Q: The target is a thioredoxin domain-containing protein: MGEALKRNDGLLVICLCAAWCYVCNDFQPVVARMALADGANRYLWLDIEDDAALADDIEIDNFPTFAVYRGGESLFFGVTRAQEGAVARTIAALAQSDARPIEVPEAVAKLPAALASATQSG

The starting antibody Fv is: VH: QVQLQESGPGLVKPSETLSVTCTVSGGSVSDSNYLWGWIRQPPGKGLEWIGSIYDPEITLYNPSLKSRVTISVDTSKNQFSLKLSSVTAADTAVYYCARRKVPKNGYLWDGSKNYFAHWGQGTLVTVSS VL: DIQMTQSPSTLSASVGDSVTITCRASQSISSYLAWYQQKPGKAPKLLIYKASTLHSGVPSRFSGSGSGTEFTLTISSLQPDDFATYYCQQTLSAPWTFGQGTKLEIK

Predicted starting complex, target first:
């Protein structure tokens, strides 16, 4: 995690979901397949209950919710359709050099740093 | 030391299904640190990735072959297999199985190692009437 | 799909020579490229990944460079064991695609 979080040449793609949600359960293997097919980006699955230490202060209205970063800067935070094509198109757009940072809630903005701290202890 | 060994039919008739099996020794097909792939090479020609399987339930297929390809795992025999349906002479090739490392740390998936460091010896399958 | 094109298709050289093999991608792949060596009747052997990083056990006379769309494999001071076919592979995104190969033959 620490070495992966230091890369500045790709995206950090975080999917926020819940184990009690059927849409999330059906979608998790789709995200895993996307990760295995993508050499440029890093993918993380966070469960809002099991990973509450990281996700507790993030307001989630619906699932799946993605938070996407480059070099620790937020590029996207929002609900997506639980479809490989829809997510892949979003990631491709954000990977382009003209993608600009956006303002997000503080808990979302701090999520990459919180992840780096958590993996260094473990 | 992991070893990969292909076994296949040698000869398959056009329109039938080509089936090749990779037996893994010195490791486990269920090891979540690895992804298991099939690559083929027509005689005298280059390499084509066919597909890969991870944690028996996740498959990736080359879109050019996706409608005809199935990759599966038999954990009791420590094997993974390729089936390619409706074959033609264009499917004549040496079929290699190979292993790719999946760098993984907790829930973080890192695809930076999308290369194959371990290969079987290959098995030739000829499609001919 | 990302197409990989190698040049030359065949290269003749003598023991002790230095040679360069080129691989070109149809779109930028950053540094996500691997090189393989294949001898007749054998499986490919990984030489280099991430464009320039030598795989464990590969002699230092092998080197890789490049980024974006153009990459080179250089073999300095050729040894008899180096006469083989060389393939590049892009490692950026599936489907994983290979160059058509460069056969290095003894002169």

A: Every structure and outcome here is a model's prediction, untested by experiment.

Q: Numbering sequentially along each chain, which way, if any, would tyrosine in place of heavy-chain Lys104 move binding?

A: Neither way; predicted binding stays about level. Neither side chain makes steady target contact from this CDR-H3 position, and the starting design remains the incumbent.

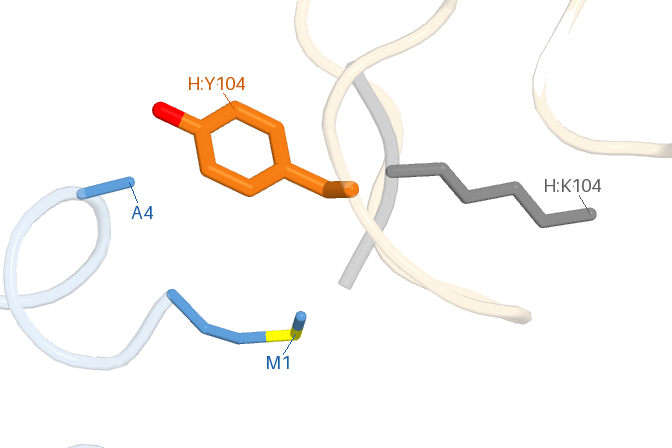
Tyrosine (orange) in place of heavy-chain Lys104 (gray), with target Met1 and Ala4 (blue). Each close-up shows one of several predicted models, with close polar atoms joined by dashes; only those that persist from model to model count as bonds in the text.

Q: True or false: affinity would rise with asparagines in place of heavy-chain Leu35 and Tyr54, tyrosine in place of Leu108 and proline in place of Gly111.

A: False; predicted affinity falls sharply. The asparagines, in CDR-H1 and CDR-H2, largely give up the packing around target Leu36. Although the new CDR-H3 tyrosine and proline reach target Arg7, the pose shifts and hydrogen bonds to the target backbone at Leu36 and Tyr43 disappear. Uncovering hydrophobic Leu36 may be costly, but no swap is isolated.

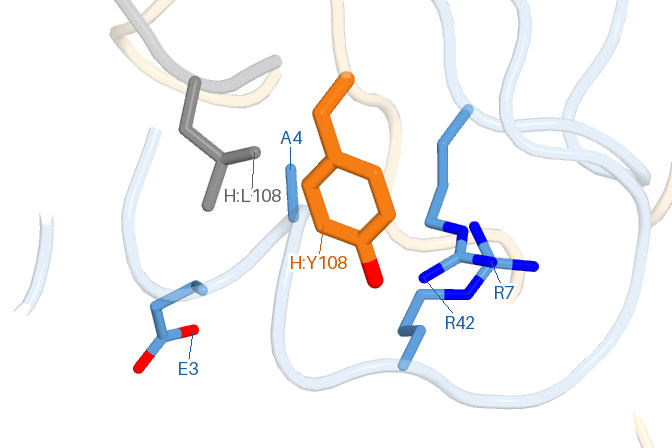
Tyrosine in place of heavy-chain Leu108, old binder overlaid on the new pose, with target Ala4, Arg7 and Arg42.

Q: Glutamate in place of heavy-chain Pro103 would impair recognition. True?

A: Not true; modelled recognition improves, making this the incumbent. Neither residue steadily touches the target, though heavy-chain Leu108 gains contact with target Ala4. Removing proline may let CDR-H3 settle differently.

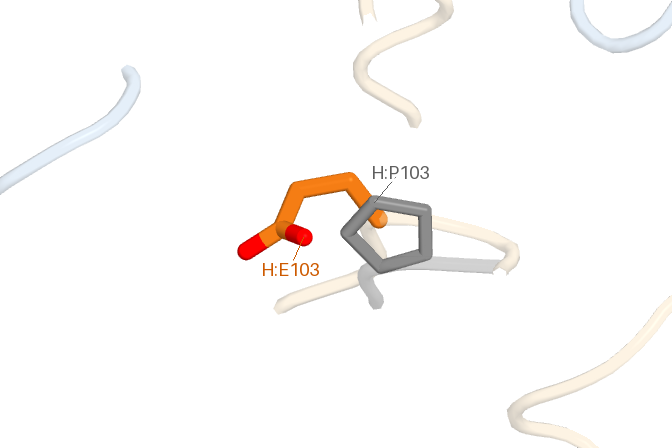
Glutamate in place of heavy-chain Pro103, with no target residue close enough to draw.

Q: Would you expect isoleucine in place of heavy-chain Leu35 to loosen the hold?

A: No, the predicted hold is essentially unchanged, so the incumbent stays. Both hydrophobic side chains rest against target Leu36.

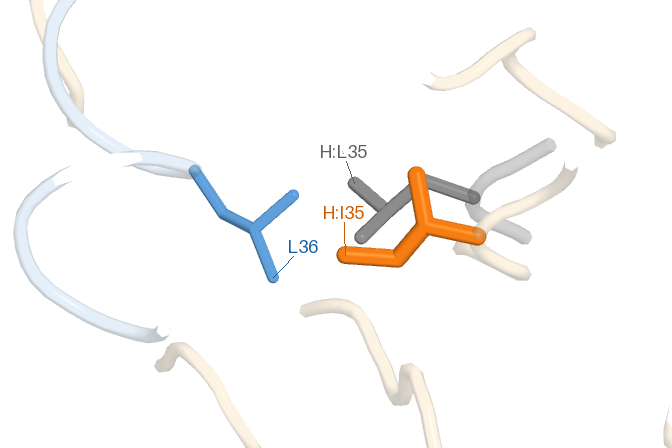
Isoleucine in place of heavy-chain Leu35, with target Leu36.

Q: Where would binding go with isoleucines in place of heavy-chain Leu35 and Thr59, arginine in place of Leu60 and histidine in place of Tyr107?

A: Steeply downward, the model predicts. In CDR-H2, Leu60 lies against target Arg33, Leu36 and Ala37. Arginine forms a salt bridge with target Glu84, but leaves Leu36 and brings positive charge beside Arg33. That plausibly hurts, though only the swap at 35 has appeared alone.

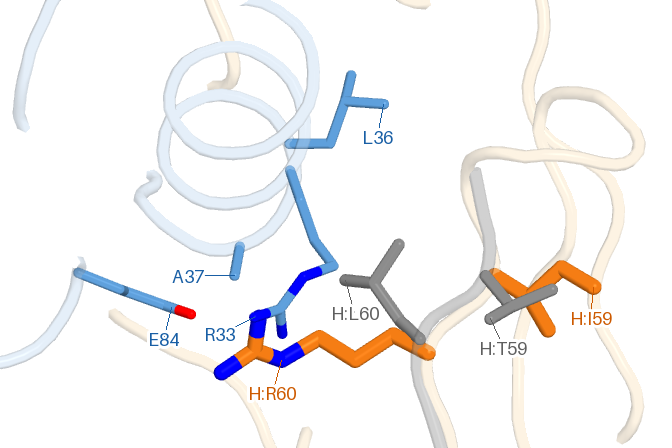
Arginine and isoleucine in place of heavy-chain Leu60 and Thr59, with target Arg33, Leu36, Ala37 and Glu84.

Q: True or false: lysine in place of heavy-chain Tyr107 would boost affinity.

A: False; computed affinity stays level, and the swap is set aside. A backbone hydrogen bond with target Trp45 gives way to a salt bridge with target Asp51, apparently an even trade.

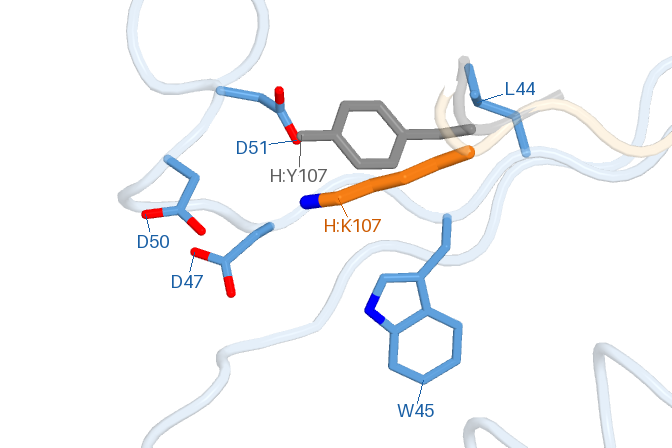
Lysine in place of heavy-chain Tyr107, with target Trp45, Asp50 and Asp51.

Q: Glutamate in place of heavy-chain Asp110 would impair recognition. True?

A: Not true; predicted recognition holds steady. Either acid pairs with target Arg7, and the incumbent keeps aspartate.

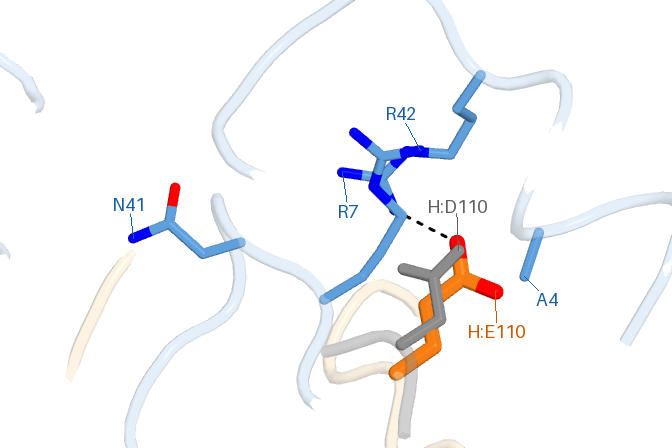
Glutamate in place of heavy-chain Asp110, with target Arg7 and Arg42.

Q: Would phenylalanine in place of heavy-chain Leu108, with threonine in place of Gly111, loosen the hold?

A: No, the modelled hold is similar, and neither swap is kept. Phenylalanine lies along target Tyr43 and Leu44, leaving the target's N-terminal residues, while threonine only grazes the surface. The backbone bond to target Tyr43 and the salt bridge to Arg7 vanish without evident net cost.

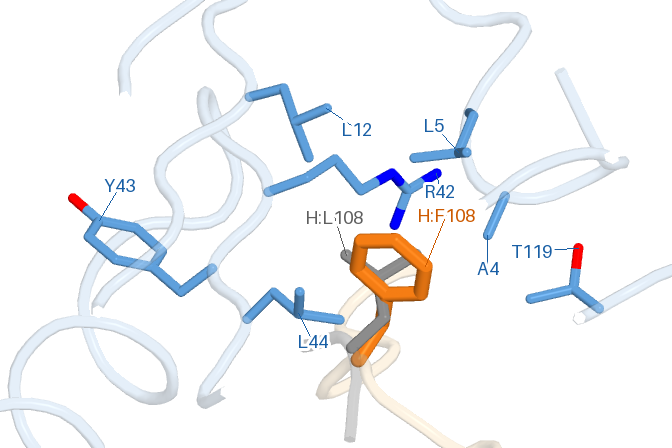
Phenylalanine in place of heavy-chain Leu108, with target Ala4, Leu5, Tyr43 and Leu44.

Q: How would binding move with glutamate and glycine in place of heavy-chain Asn105 and Asp110, plus arginine and serine in place of light-chain Leu92 and Ala94?

A: It stays put in the prediction, as does the incumbent. Glycine surrenders the salt bridge to target Arg7, while arginine gains one to target Asp38, perhaps compensating. Both CDR-L3 positions retain their backbone hydrogen bonds, to target Gly39 and Ala37.

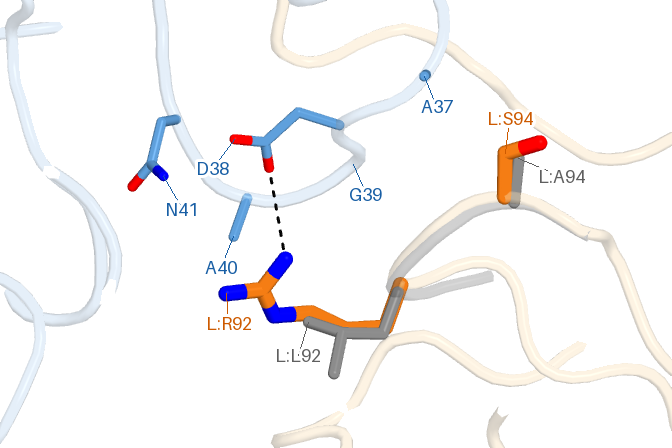
Arginine and serine in place of light-chain Leu92 and Ala94, with target Ala37, Asp38, Gly39 and Ala40.

Q: True or false: phenylalanine in place of heavy-chain Leu35, with leucine in place of Asn105, would boost affinity.

A: False; expected affinity drops. Phenylalanine still meets target Leu36, while position 105 loses target Met1. Either the ring's bulk or that lost contact could be responsible.

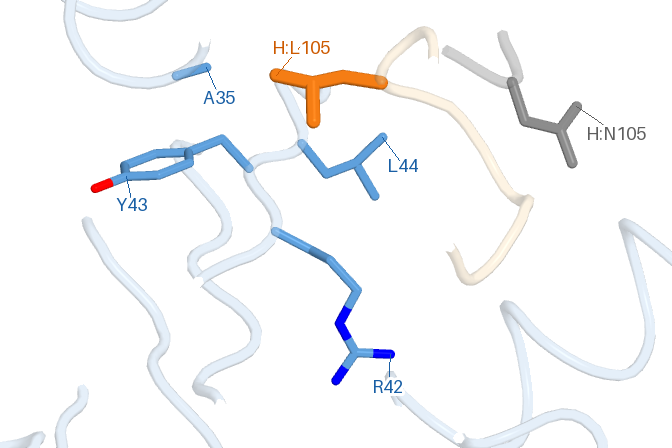
Leucine in place of heavy-chain Asn105, old binder overlaid on the new pose, with target Arg42, Tyr43 and Leu44.

Q: Threonine in place of light-chain Ser93 would impair recognition. True?

A: Not true; computed recognition is about the same. Serine only brushes target Ala37, whereas threonine hydrogen-bonds to its backbone, but that does not displace the incumbent.

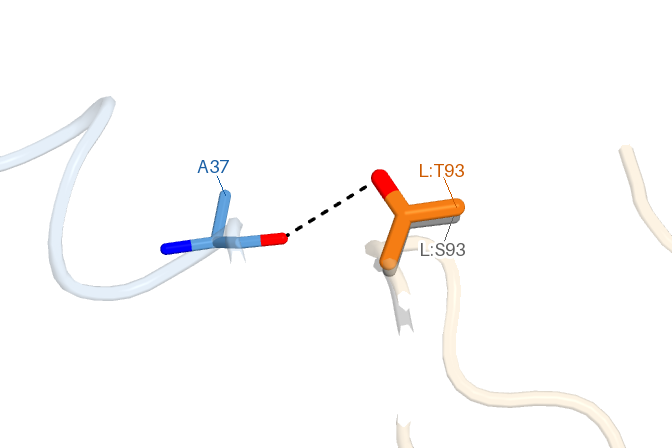
Threonine in place of light-chain Ser93, with target Ala37.

Q: Would you expect tryptophan in place of heavy-chain Leu108 and isoleucine in place of light-chain Leu92 to loosen the hold?

A: No, the predicted hold barely changes, and the incumbent stands. Tryptophan covers much the same patch, including target Met1, Ala4 and Leu44. Isoleucine preserves the contacts with target Gly39 and Ala40.

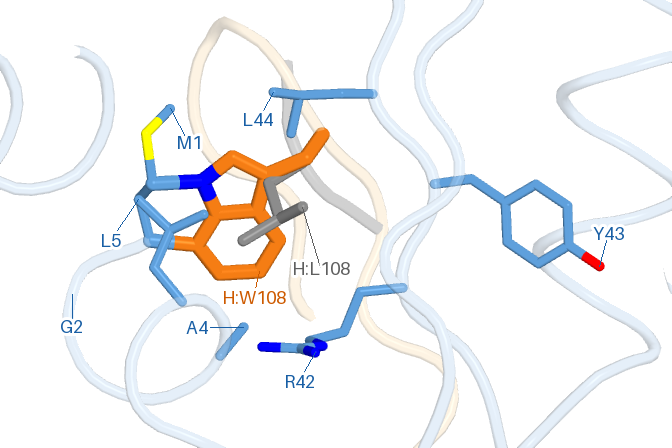
Tryptophan in place of heavy-chain Leu108, with target Met1, Ala4, Tyr43 and Leu44.

Q: Which way would binding go with phenylalanine, threonine and isoleucine in place of heavy-chain Tyr54, Ile58 and Leu60, plus glutamine in place of light-chain Leu92?

A: Downward, by prediction. The CDR-H2 residues still cover the target helix around Arg33 and Leu36, and glutamine keeps leucine's contacts. Light-chain Tyr32 loses touch with target Gly39, but the contacts offer no clear explanation.

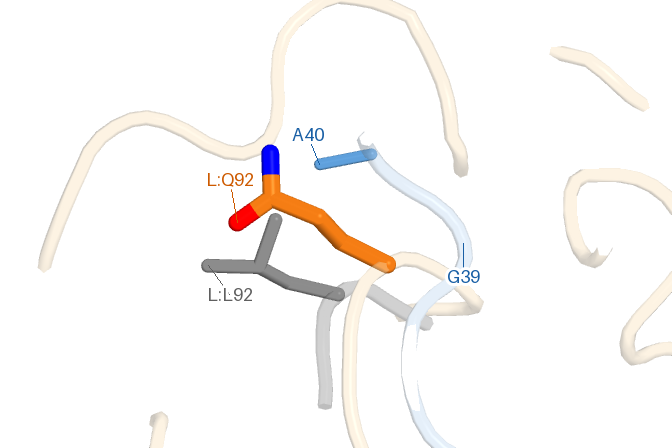
Glutamine in place of light-chain Leu92, with target Gly39 and Ala40.

Q: True or false: glycine in place of heavy-chain Leu108 and tyrosine in place of light-chain Trp96 would boost affinity.

A: False; modelled affinity declines. Glycine forfeits leucine's packing against target Met1, Ala4, Leu5 and Leu44, and the neighbouring backbone bond to target Tyr43 goes. Tyrosine trades packing against target Ala37 for hydrogen bonds to the backbone there and at Leu36. Lost hydrophobic contact is a likely cause, though this round cannot separate the swaps.

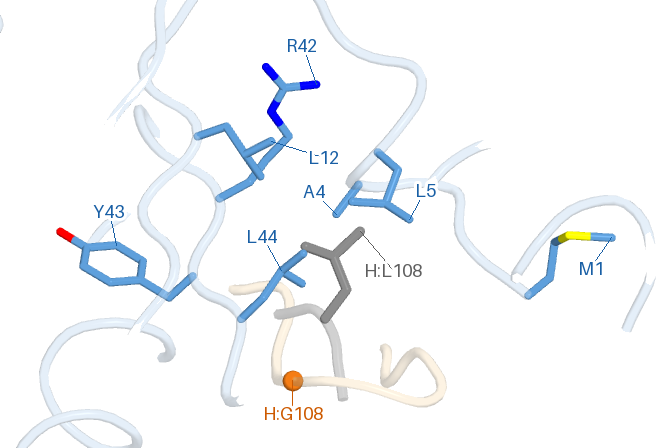
Glycine in place of heavy-chain Leu108, with target Met1, Ala4, Leu5 and Leu44.

Q: Proline in place of heavy-chain Trp109, with tyrosine in place of light-chain Leu92, would impair recognition. True?

A: Not true; predicted recognition improves, and both swaps join the incumbent. Proline keeps target Ala32 and Leu36 but gives up Ala35 and the backbone bond to Tyr43, having no amide hydrogen to donate. Heavy-chain Leu108 gains target Val31, Ala32 and Tyr43, so the small, rigid ring may help seat its neighbour. Tyrosine maintains the contacts at 92 and may also contribute.

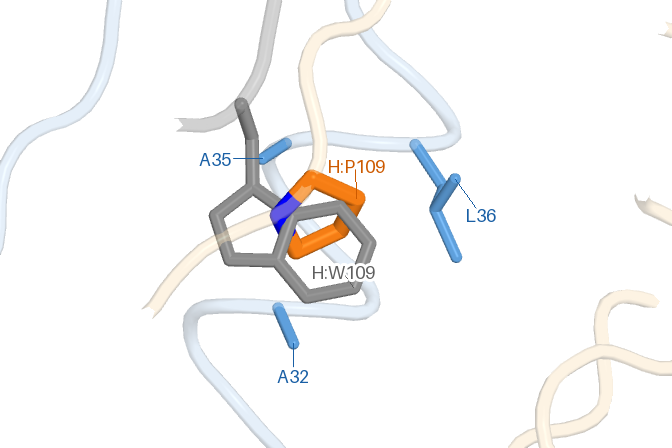
Proline in place of heavy-chain Trp109, old binder overlaid on the new pose, with target Ala32, Ala35 and Leu36.

Q: Would the hold loosen with aspartate in place of heavy-chain Asn105, lysine in place of Tyr107, glutamate in place of Asp110 and glycine in place of Ser112?

A: No, it is predicted to tighten, and all four carry forward. Aspartate forms a salt bridge with target Arg42, and lysine forms another with target Asp50 while lying against Trp45. Positions 110 and 112 release target Arg7, which light-chain Tyr32 now hydrogen-bonds. Charge pairing may explain the gain, although the lysine and glutamate swaps each made little difference alone on an earlier incumbent.

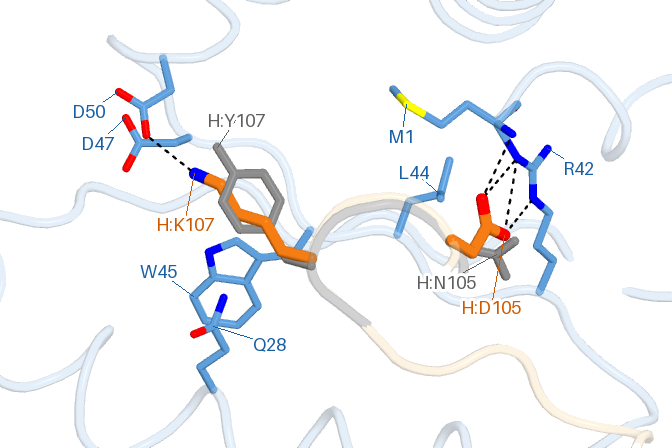
Lysine and aspartate in place of heavy-chain Tyr107 and Asn105, with target Arg42, Trp45 and Asp50.

Q: In what direction would tryptophan in place of heavy-chain Pro109 and serine in place of Gly112 move binding?

A: Downward, in the model. Tryptophan recovers target Ala35 and the backbone bond to Tyr43, while serine, like glycine, merely skims target Gly39. However, the pose shifts, and heavy-chain Asp105 loses target Arg42 and Leu44. The restored contacts seem to cost the loop a better fit elsewhere.

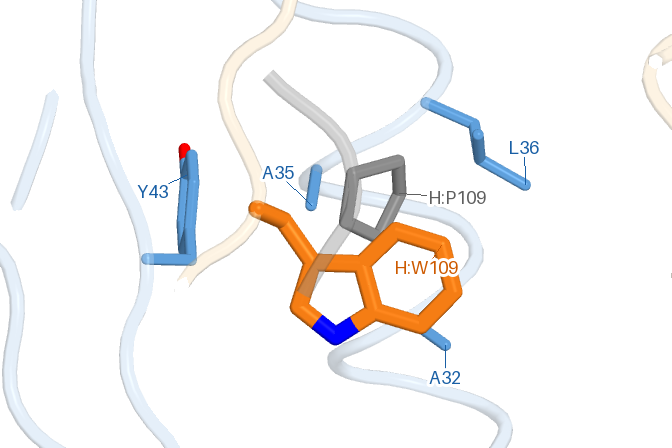
Tryptophan in place of heavy-chain Pro109, old binder overlaid on the new pose, with target Ala32, Ala35, Leu36 and Tyr43.

Q: Which design comes out best?

A: The incumbent with heavy-chain Glu103, Asp105, Lys107, Pro109, Glu110 and Gly112, plus light-chain Tyr92. It is predicted to bind far better than the start, with a confidently modelled interface: VH: QVQLQESGPGLVKPSETLSVTCTVSGGSVSDSNYLWGWIRQPPGKGLEWIGSIYDPEITLYNPSLKSRVTISVDTSKNQFSLKLSSVTAADTAVYYCARRKVEKDGKLPEGGKNYFAHWGQGTLVTVSS VL: DIQMTQSPSTLSASVGDSVTITCRASQSISSYLAWYQQKPGKAPKLLIYKASTLHSGVPSRFSGSGSGTEFTLTISSLQPDDFATYYCQQTYSAPWTFGQGTKLEIK

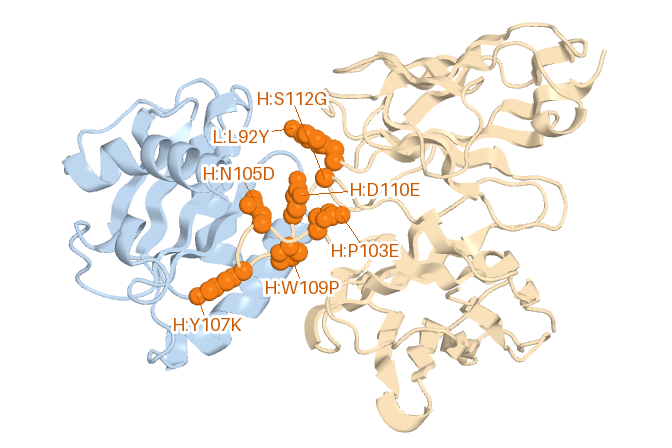
The final complex, target pale blue and binder pale orange, with side chains changed from the start as orange spheres.

Q: What does this target want from a binder?

A: The predictions favor hydrophobic cover for the target helix around Leu36, supplied by heavy-chain Leu35, Tyr54, Ile58 and Leu60, with isoleucine tolerated at 35. In CDR-H3, they favor a substantial hydrophobic side chain at 108 beside proline at 109, with glutamate over proline at 103. An acid at 105 and a base at 107, introduced together, complement target Arg42 and Asp50.

Light-chain positions 92 and 94 bond to target Gly39 and Ala37 through the backbone, which may be why those bonds survive several side-chain changes. The best design has tyrosine and alanine there.

The predictions discourage small polar residues around target Leu36, positive charge beside target Arg33 and glycine at heavy-chain 108, though each warning comes from combined swaps. An extra hydrogen bond or salt bridge does not by itself ensure a predicted gain.